User: How does a binder grip helices whose exposed leucines, isoleucines and methionine lie among charged side chains? It has to cover the greasy surface without stranding a charge away from water. My target is an Arc domain DNA binding protein from Enterobacteriaceae, and the design is a 94-residue minibinder.

Target: MAEKQVKDYDKFNLRFPDGMRDAIAERAKRNGRSMNAEILVILSNALLSEGGDDEWINRLMKVIENTEPSSDEDLEKFGLAISEAIKEVTARINKENMRLQAIADAQIKLSKKPT

Starting binder: SKFTRREAKRLAEEAIREAYRELGEEEKAEERVREVREEVKKGRLRYALELLYKDNIKAFLLVILRYLRKFGRKVGSERLERAADEALEEVRRQ

Predicted structure:
Amino acid sequence: MAEKQVKDYDKFNLRFPDGMRDAIAERAKRNGRSMNAEILVILSNALLSEGGDDEWINRLMKVIENTEPSSDEDLEKFGLAISEAIKEVTARINKENMRLQAIADAQIKLSKKPT
Amino acid sequence: SKFTRREAKRLAEEAIREAYRELGEEEKAEERVREVREEVKKGRLRYALELLYKDNIKAFLLVILRYLRKFGRKVGSERLERAADEALEEVRRQ
């Protein structure tokens, strides 16, 4: 799959309450990122946390920390398990986002009036 | 074993650089490599993983998967290479 550039991402106009834009800008400066990049990190982290719970990431770190493969074959088996776990959880998150999009689209169609 | 500790360290550091490049943060990559290297030298793998995770969950997942893909390629495991690629596709949707 070709890697998409930031300039080609979907655009959305975001309005901030007083003070929030400056707070995010200060955070971006501390992190060495543009404001756009910092917002993307915040949103990605939120989405990957499954409702604010990143327990699956902590479990993943524990498994990686505590696994000592003794051969290339054992490391391959471990790598397959890790890859499948990450795929399954992120696919579930992505699927939930798509389901919410479908509900919003249906709601728009139901409320539309012909002109 | 076809896969040594020195080779594993090299592939891990390459994976960090590539992940941060993918995120448009290439200038942060060398500092992150140094930080991870220091924690690994101290025997603190969990702290090294936390450095990647605390910065950016997506960065953490990209590093892991890019490392596994490199390992699969190194040992000739097309199965692992494909599994890592499929997981990368899902992570990139975030």

Reply: This design lays its third, fourth and fifth helices over hydrophobic target residues such as M61, I64, I82 and I86, with salt bridges to target E65 and K87. All structures and binding changes here are computed predictions, not measurements. Each binder mutant is compared with the baseline, the best design so far.

User: Is I57→V + L61→Q + E90→Y a better binder, worse or equivalent?

Reply: Far worse, by prediction. In the baseline, binder I57 touches target I57, binder L61 meets target W56 and I86, and binder E90 hydrogen-bonds to target N94. The mutant cannot be placed reliably. Polar glutamine in a greasy patch is a plausible cause, but no mutation is isolated.

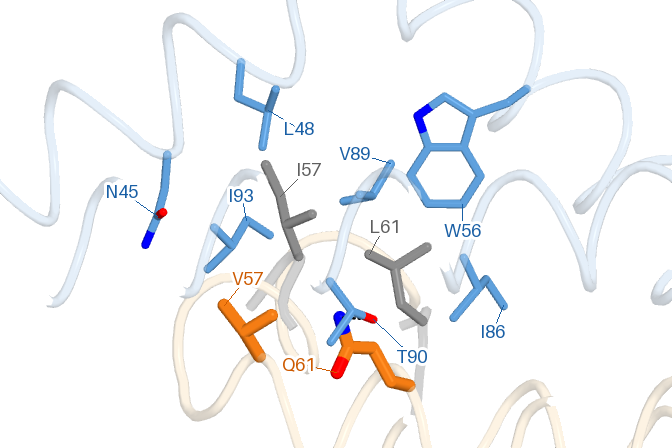
L61→Q and I57→V near target W56 and I86, with old side chains gray, new ones orange and target residues blue. In every panel, a dashed line is a polar contact in that particular model; the discussion ignores those that don't recur across predictions.

User: Would you keep S1→T + L68→F + A87→K or drop it?

Reply: Drop it; predicted binding suffers badly. Binder S1 only grazes target D72, whereas binder L68 rests on target G79 and I82, and binder A87 on target S83 and K87. Larger side chains may crowd these contacts, though there is no trustworthy pose to check.

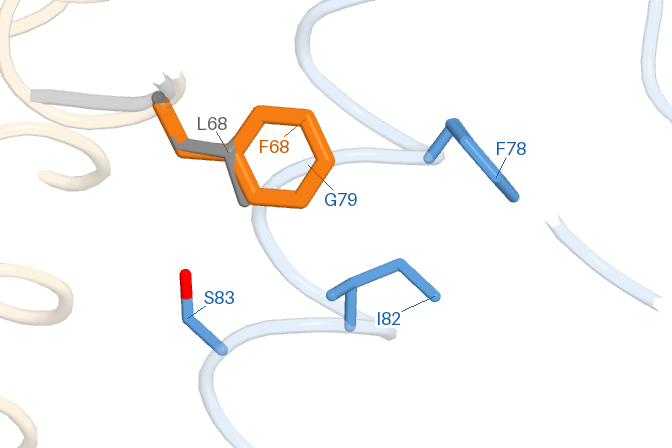
L68→F laid onto the earlier design's pose, beside target F78, G79 and I82.

User: Which way does binding move with L61→F?

Reply: Sharply downward in the model. The ring keeps target I86 and reaches target V89 but leaves target W56, and a new contact between binder I64 and target I86 does not compensate. Both side chains are hydrophobic, so leucine's shape probably matters.

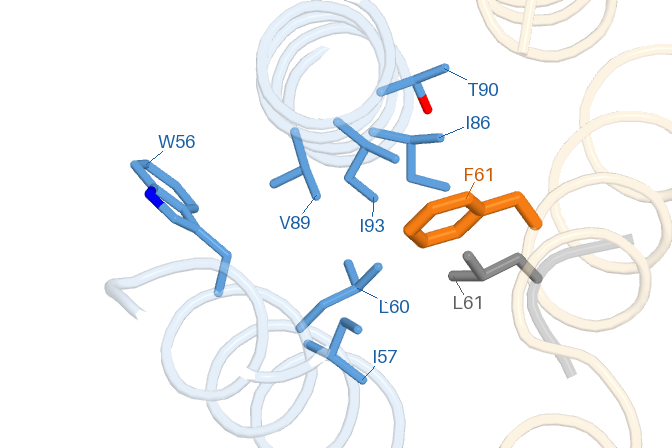
L61→F among target W56, I86 and V89.

User: How do you rate L49→S + Y53→F + L80→K?

Reply: As a far worse predicted binder, with no dependable pose. Binder L49 covers target M61 and I64, binder Y53 hydrogen-bonds to target D54, and binder L80 lies against target E76, G79 and L80. The mutations shrink a hydrophobic side chain, remove a hydroxyl and introduce a charge; any could contribute.

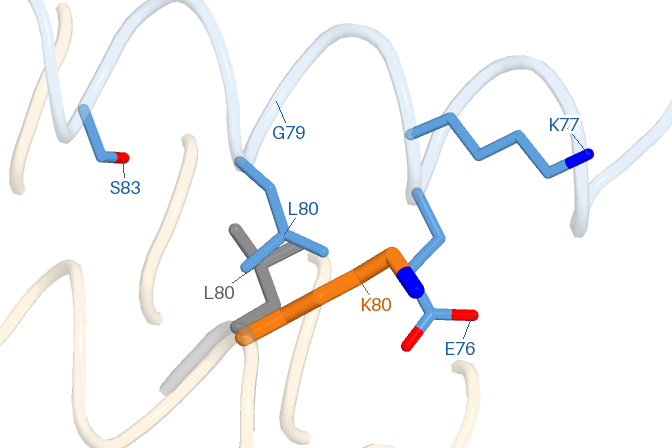
L80→K superimposed on the earlier design's pose, near target E76, G79 and L80.

User: Is L51→I one to keep or drop?

Reply: Keep it; predicted binding improves, making this the baseline. Neither side chain at this third-helix position steadily touches the target. Elsewhere, binder Y53 gains packing against target D54, and binder L61 against target I57, so the branched isoleucine may act indirectly by adjusting how the helices sit.

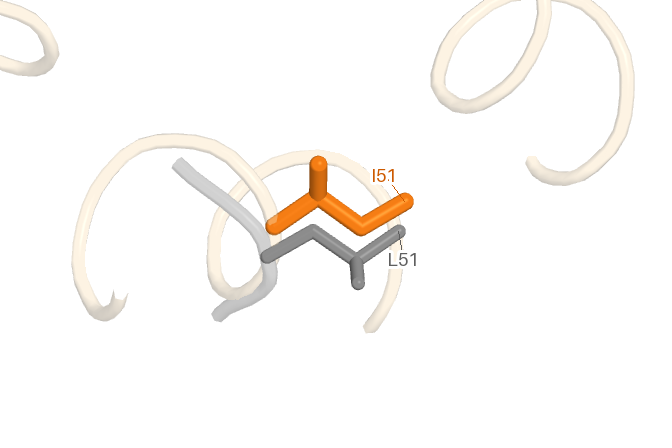
L51→I, with no target residue close enough to draw.

User: What direction does binding take with L88→M + R93→K + Q94→M?

Reply: Upward, the model says, and all three join the baseline. Binder M94 rests on target T90, replacing glutamine's contact with target L48 and hydrogen bond to target N94. Binder position 88 has no steady contact, and 93 stays marginal. Binder V75 gains target D72, while binder E25 and K28 release target R33 and N31. Methionine may suit threonine's methyl group, but the credit cannot be divided.

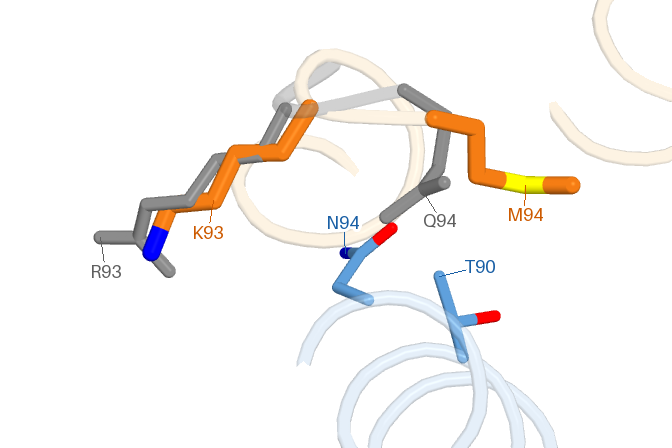
Q94→M and R93→K near target T90 and N94, with the old binder laid onto the new pose.

User: Evaluate L49→F + A84→V: better, worse or equivalent?

Reply: Worse, as predicted binding goes. Binder F49 still covers target M61 and I64, and binder V84, like alanine, only brushes target S83. However, binder L45 and E50 lose target I64 and M61, and binder Y53 loses its hydrogen bond to target D54. Added bulk may displace the third helix.

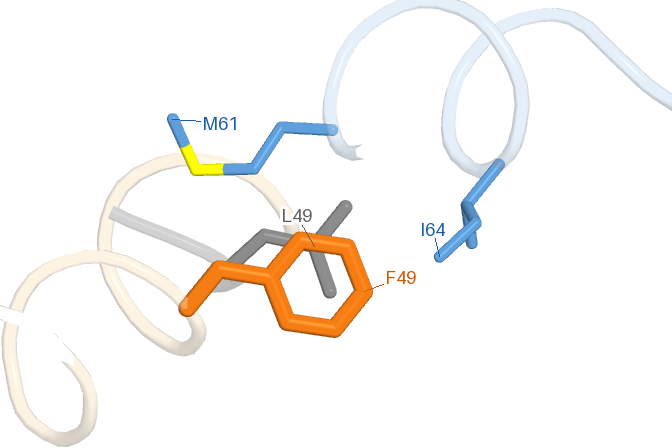
L49→F beside target M61 and I64.

User: Keep or drop I64→F + R79→M?

Reply: Drop it; computed binding falls steeply. Binder F64 keeps target I64 and adds target I82 and I86, while binder M79 retains target L80. Yet binder L68 loses target I82, binder L45 loses target I64, and binder Y53 loses its hydrogen bond. The ring may win contacts at its neighbors' expense.

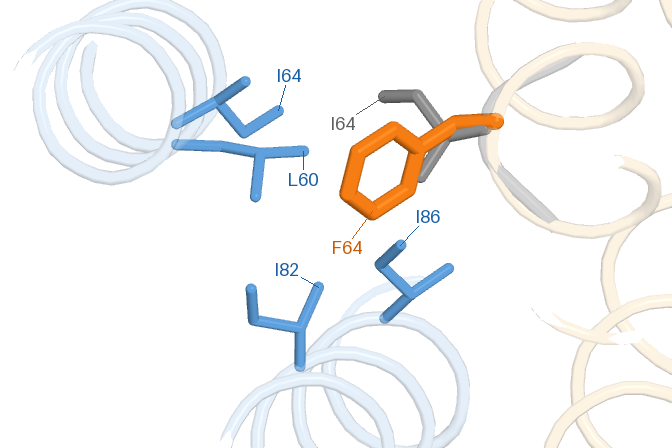
I64→F among target L60, I64, I82 and I86.

User: Does F3→D + R46→M + E90→D shift binding, and which way?

Reply: Far downward, by prediction. Binder D3 gives up light contact with target D72 and L75. Binder M46 still lies against target M61 and E65 but lacks arginine's salt bridge to the latter and hydrogen bond to target N58. Binder D90 holds target N94 only through a backbone hydrogen bond, and binder Y53 loses its bond too. Lost polar pairing is a likely cost.

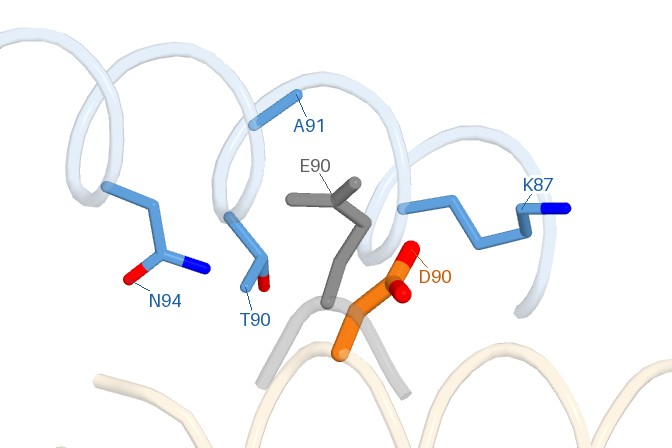
E90→D near target T90, A91 and N94.

User: Is L68→F alone better, worse or equivalent?

Reply: Far worse in the model. The binder adopts a different pose, with the ring against target T67, P69 and F78 instead of leucine's partners, target G79 and I82. This suggests that the larger side chain is not readily accommodated in this sequence.

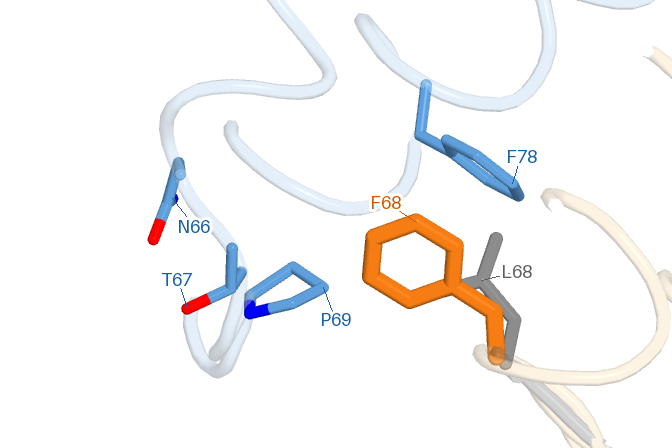
L68→F near target T67, P69 and F78, with the old binder laid onto the new pose.

User: Would you keep E31→I or drop it?

Reply: Either way; predicted binding hardly shifts, and the baseline keeps E31. Neither residue at this second-helix position makes steady target contact, which probably explains why removing the charge matters so little.

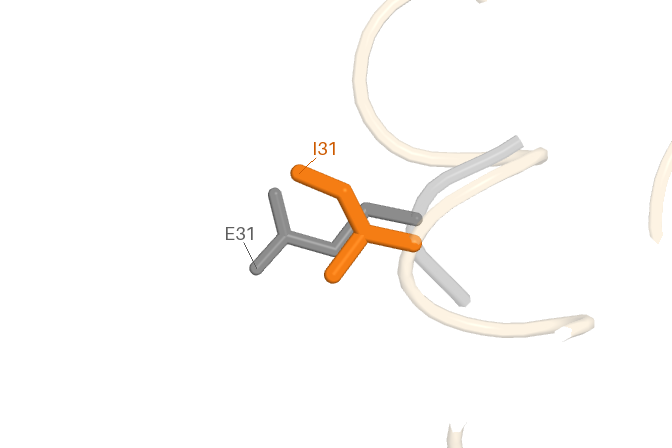
E31→I, with no target residue near enough to show.

User: Which way does L45→M + A87→M + E90→D take binding?

Reply: Steeply down, as computed. Binder M45 loses target I64, binder M87 trades target S83 for I86 and T90, and binder D90 keeps only the backbone hydrogen bond to target N94. Binder L61 and L65 lose target W56 and S83, and binder K58 approaches target R27, another positive charge. Replacing a small alanine may pry the helices apart, though the other mutations could share the blame.

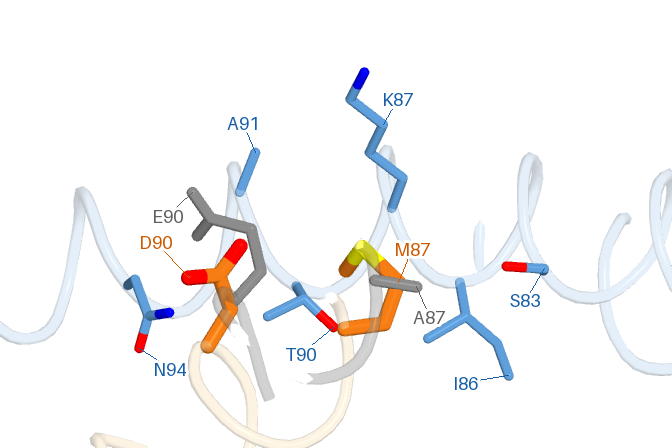
A87→M and E90→D near target S83, K87, T90 and N94.

User: How does R79→W compare with the baseline?

Reply: It is a far worse predicted binder. Arginine, early in the fifth helix, lies against target L80; tryptophan only skims target G79, and the pose shifts. Binder E25 and K28 regain target R33 and N31, but binder I57, L61 and L65 lose target I57, I86 and S83 respectively. A rigid ring seems a poor substitute for the flexible chain.

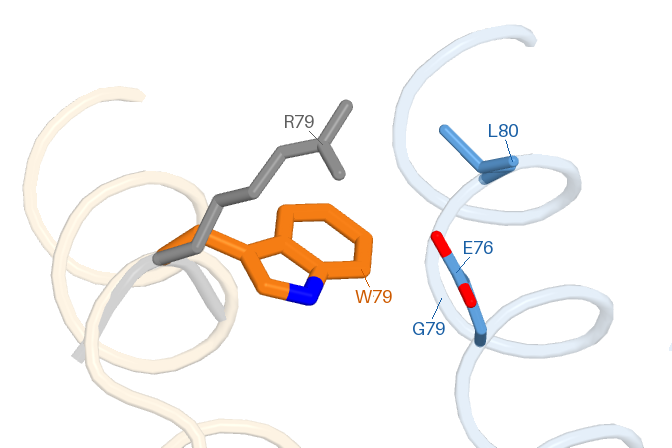
R79→W near target E76, G79 and L80, with the old binder laid onto the new pose.

User: Should K74→R stay or go?

Reply: Either way; modelled binding is about the same, so the baseline is unchanged. This fourth-helix swap preserves the positive charge, and neither residue steadily contacts the target.

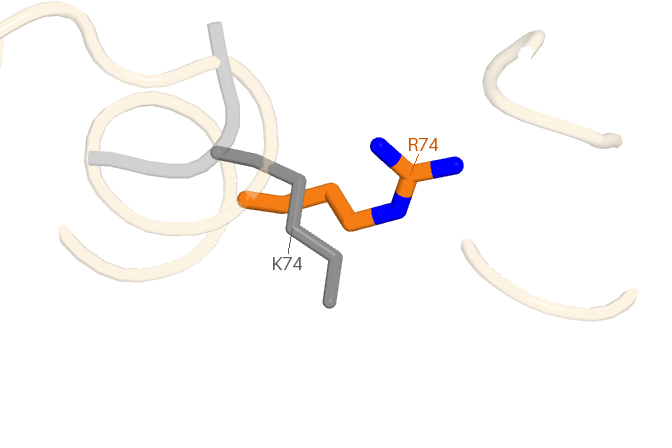
K74→R, with no target residue within drawing range.

User: What direction does binding take with L49→D?

Reply: Strongly downward, by prediction. Aspartate keeps target M61, loses target I64 and sits near negatively charged target E65. Binder L45, E50 and Y53 also lose interactions, despite gains by binder I64 and V91. Charge repulsion and lost hydrophobic cover are the likely causes.

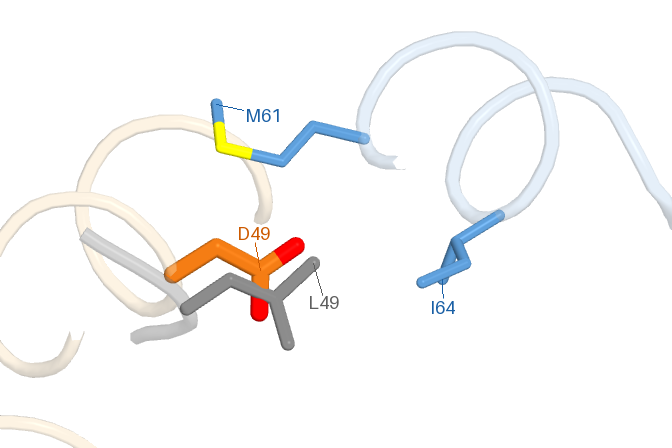
L49→D beside target M61 and I64.

User: Evaluate L68→F + K74→R: better, worse or equivalent?

Reply: A better predicted binder, and both mutations enter the baseline. Binder F68 keeps target G79 and I82 and adds target F78, plausibly using the room beside glycine. Binder R74 has no steady contact, while binder Y53 and V75 lose target M61 and D72. On the same baseline, F68 alone fares far worse and R74 alone is neutral, so the gain belongs to the pair. The contacts do not explain why.

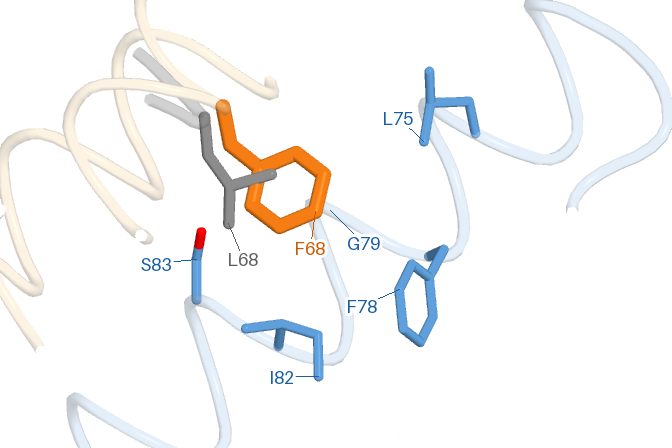
L68→F among target F78, G79 and I82.

User: Would you keep or drop R46→E + L80→W + M94→N?

Reply: Drop it; expected binding suffers greatly, and no reliable pose emerges. Binder R46 lies beside target E65, which glutamate might repel. Tryptophan might overcrowd binder L80's place against target G79, and asparagine might forfeit binder M94's packing on target T90. These effects cannot be separated.

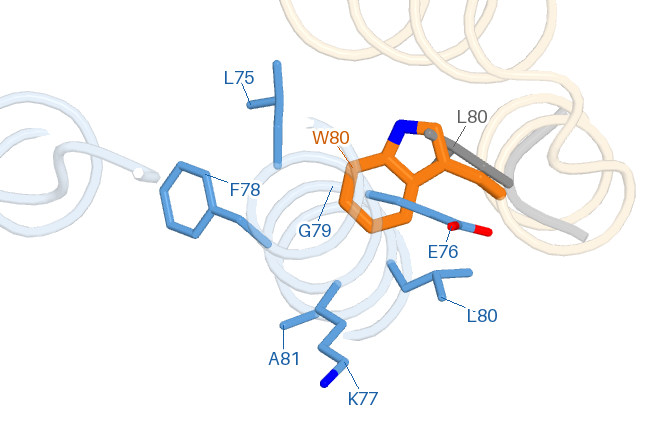
L80→W laid onto the earlier design's pose, near target E76, G79 and L80.

User: Which way does binding go with F68→Y + E90→M?

Reply: Far downward in the model, which cannot settle on a pose. Tyrosine adds a hydroxyl where binder F68 meets target F78 and I82, and methionine cannot reproduce binder E90's side-chain hydrogen bond to target N94. Either could be responsible.

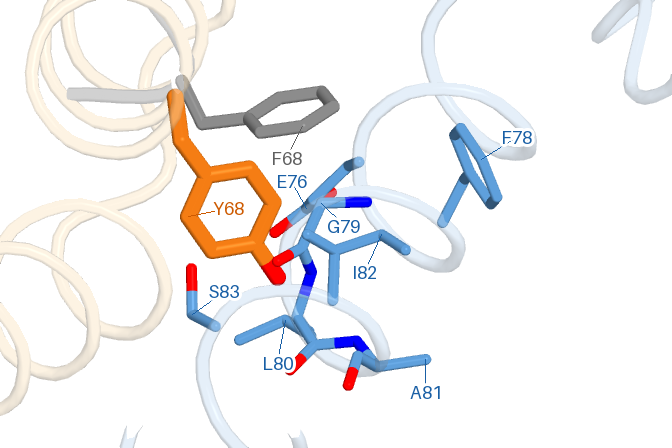
F68→Y superimposed on the earlier design's pose, near target F78, G79 and I82.

User: Which design is best overall?

Reply: The one carrying L51→I + L68→F + K74→R + L88→M + R93→K + Q94→M. It is predicted to bind far better than the start, with a confidently modelled interface.

Final binder: SKFTRREAKRLAEEAIREAYRELGEEEKAEERVREVREEVKKGRLRYALEILYKDNIKAFLLVILRYFRKFGRRVGSERLERAADEAMEEVRKM

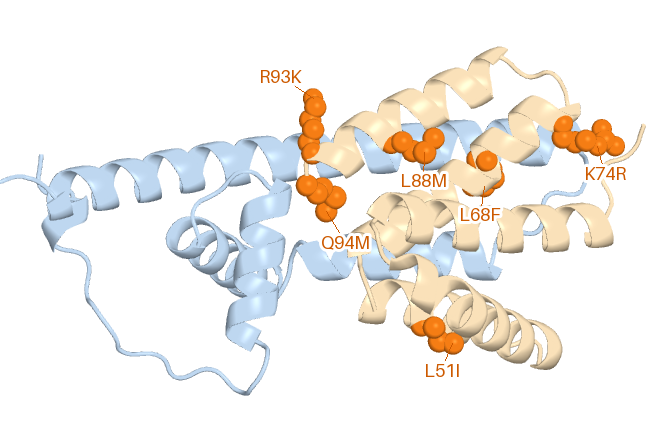
The whole final complex, with the target pale blue, the binder pale orange and side chains that differ from the start as orange spheres.

User: What does this target want from a binder?

Reply: The predictions favor a closely fitted hydrophobic center. Binder L45, L49 and I64 cover target I64, binder I57 and F60 meet target I57, binder L61 spans target W56 and I86, and binder L65, L80 and small A87 follow the target helix from E76 to K87. Phenylalanine at binder 68 is favored only alongside R74, a reminder that positions without steady contact, like binder I51, can matter.

Around that center, they favor matched polar partners: binder R46 by target N58 and E65, binder Y53 with target D54, binder E86 with target K87, and binder E90 with target N94. That evidence is softer, resting on contacts and combined mutations, although several poorer mutants lose the Y53 hydrogen bond.

The clearest things to avoid in the binder are a negative charge at 49, phenylalanine at 61 and tryptophan at 79. More broadly, the predictions disfavor bulk that gains a local contact while disturbing the packing around it.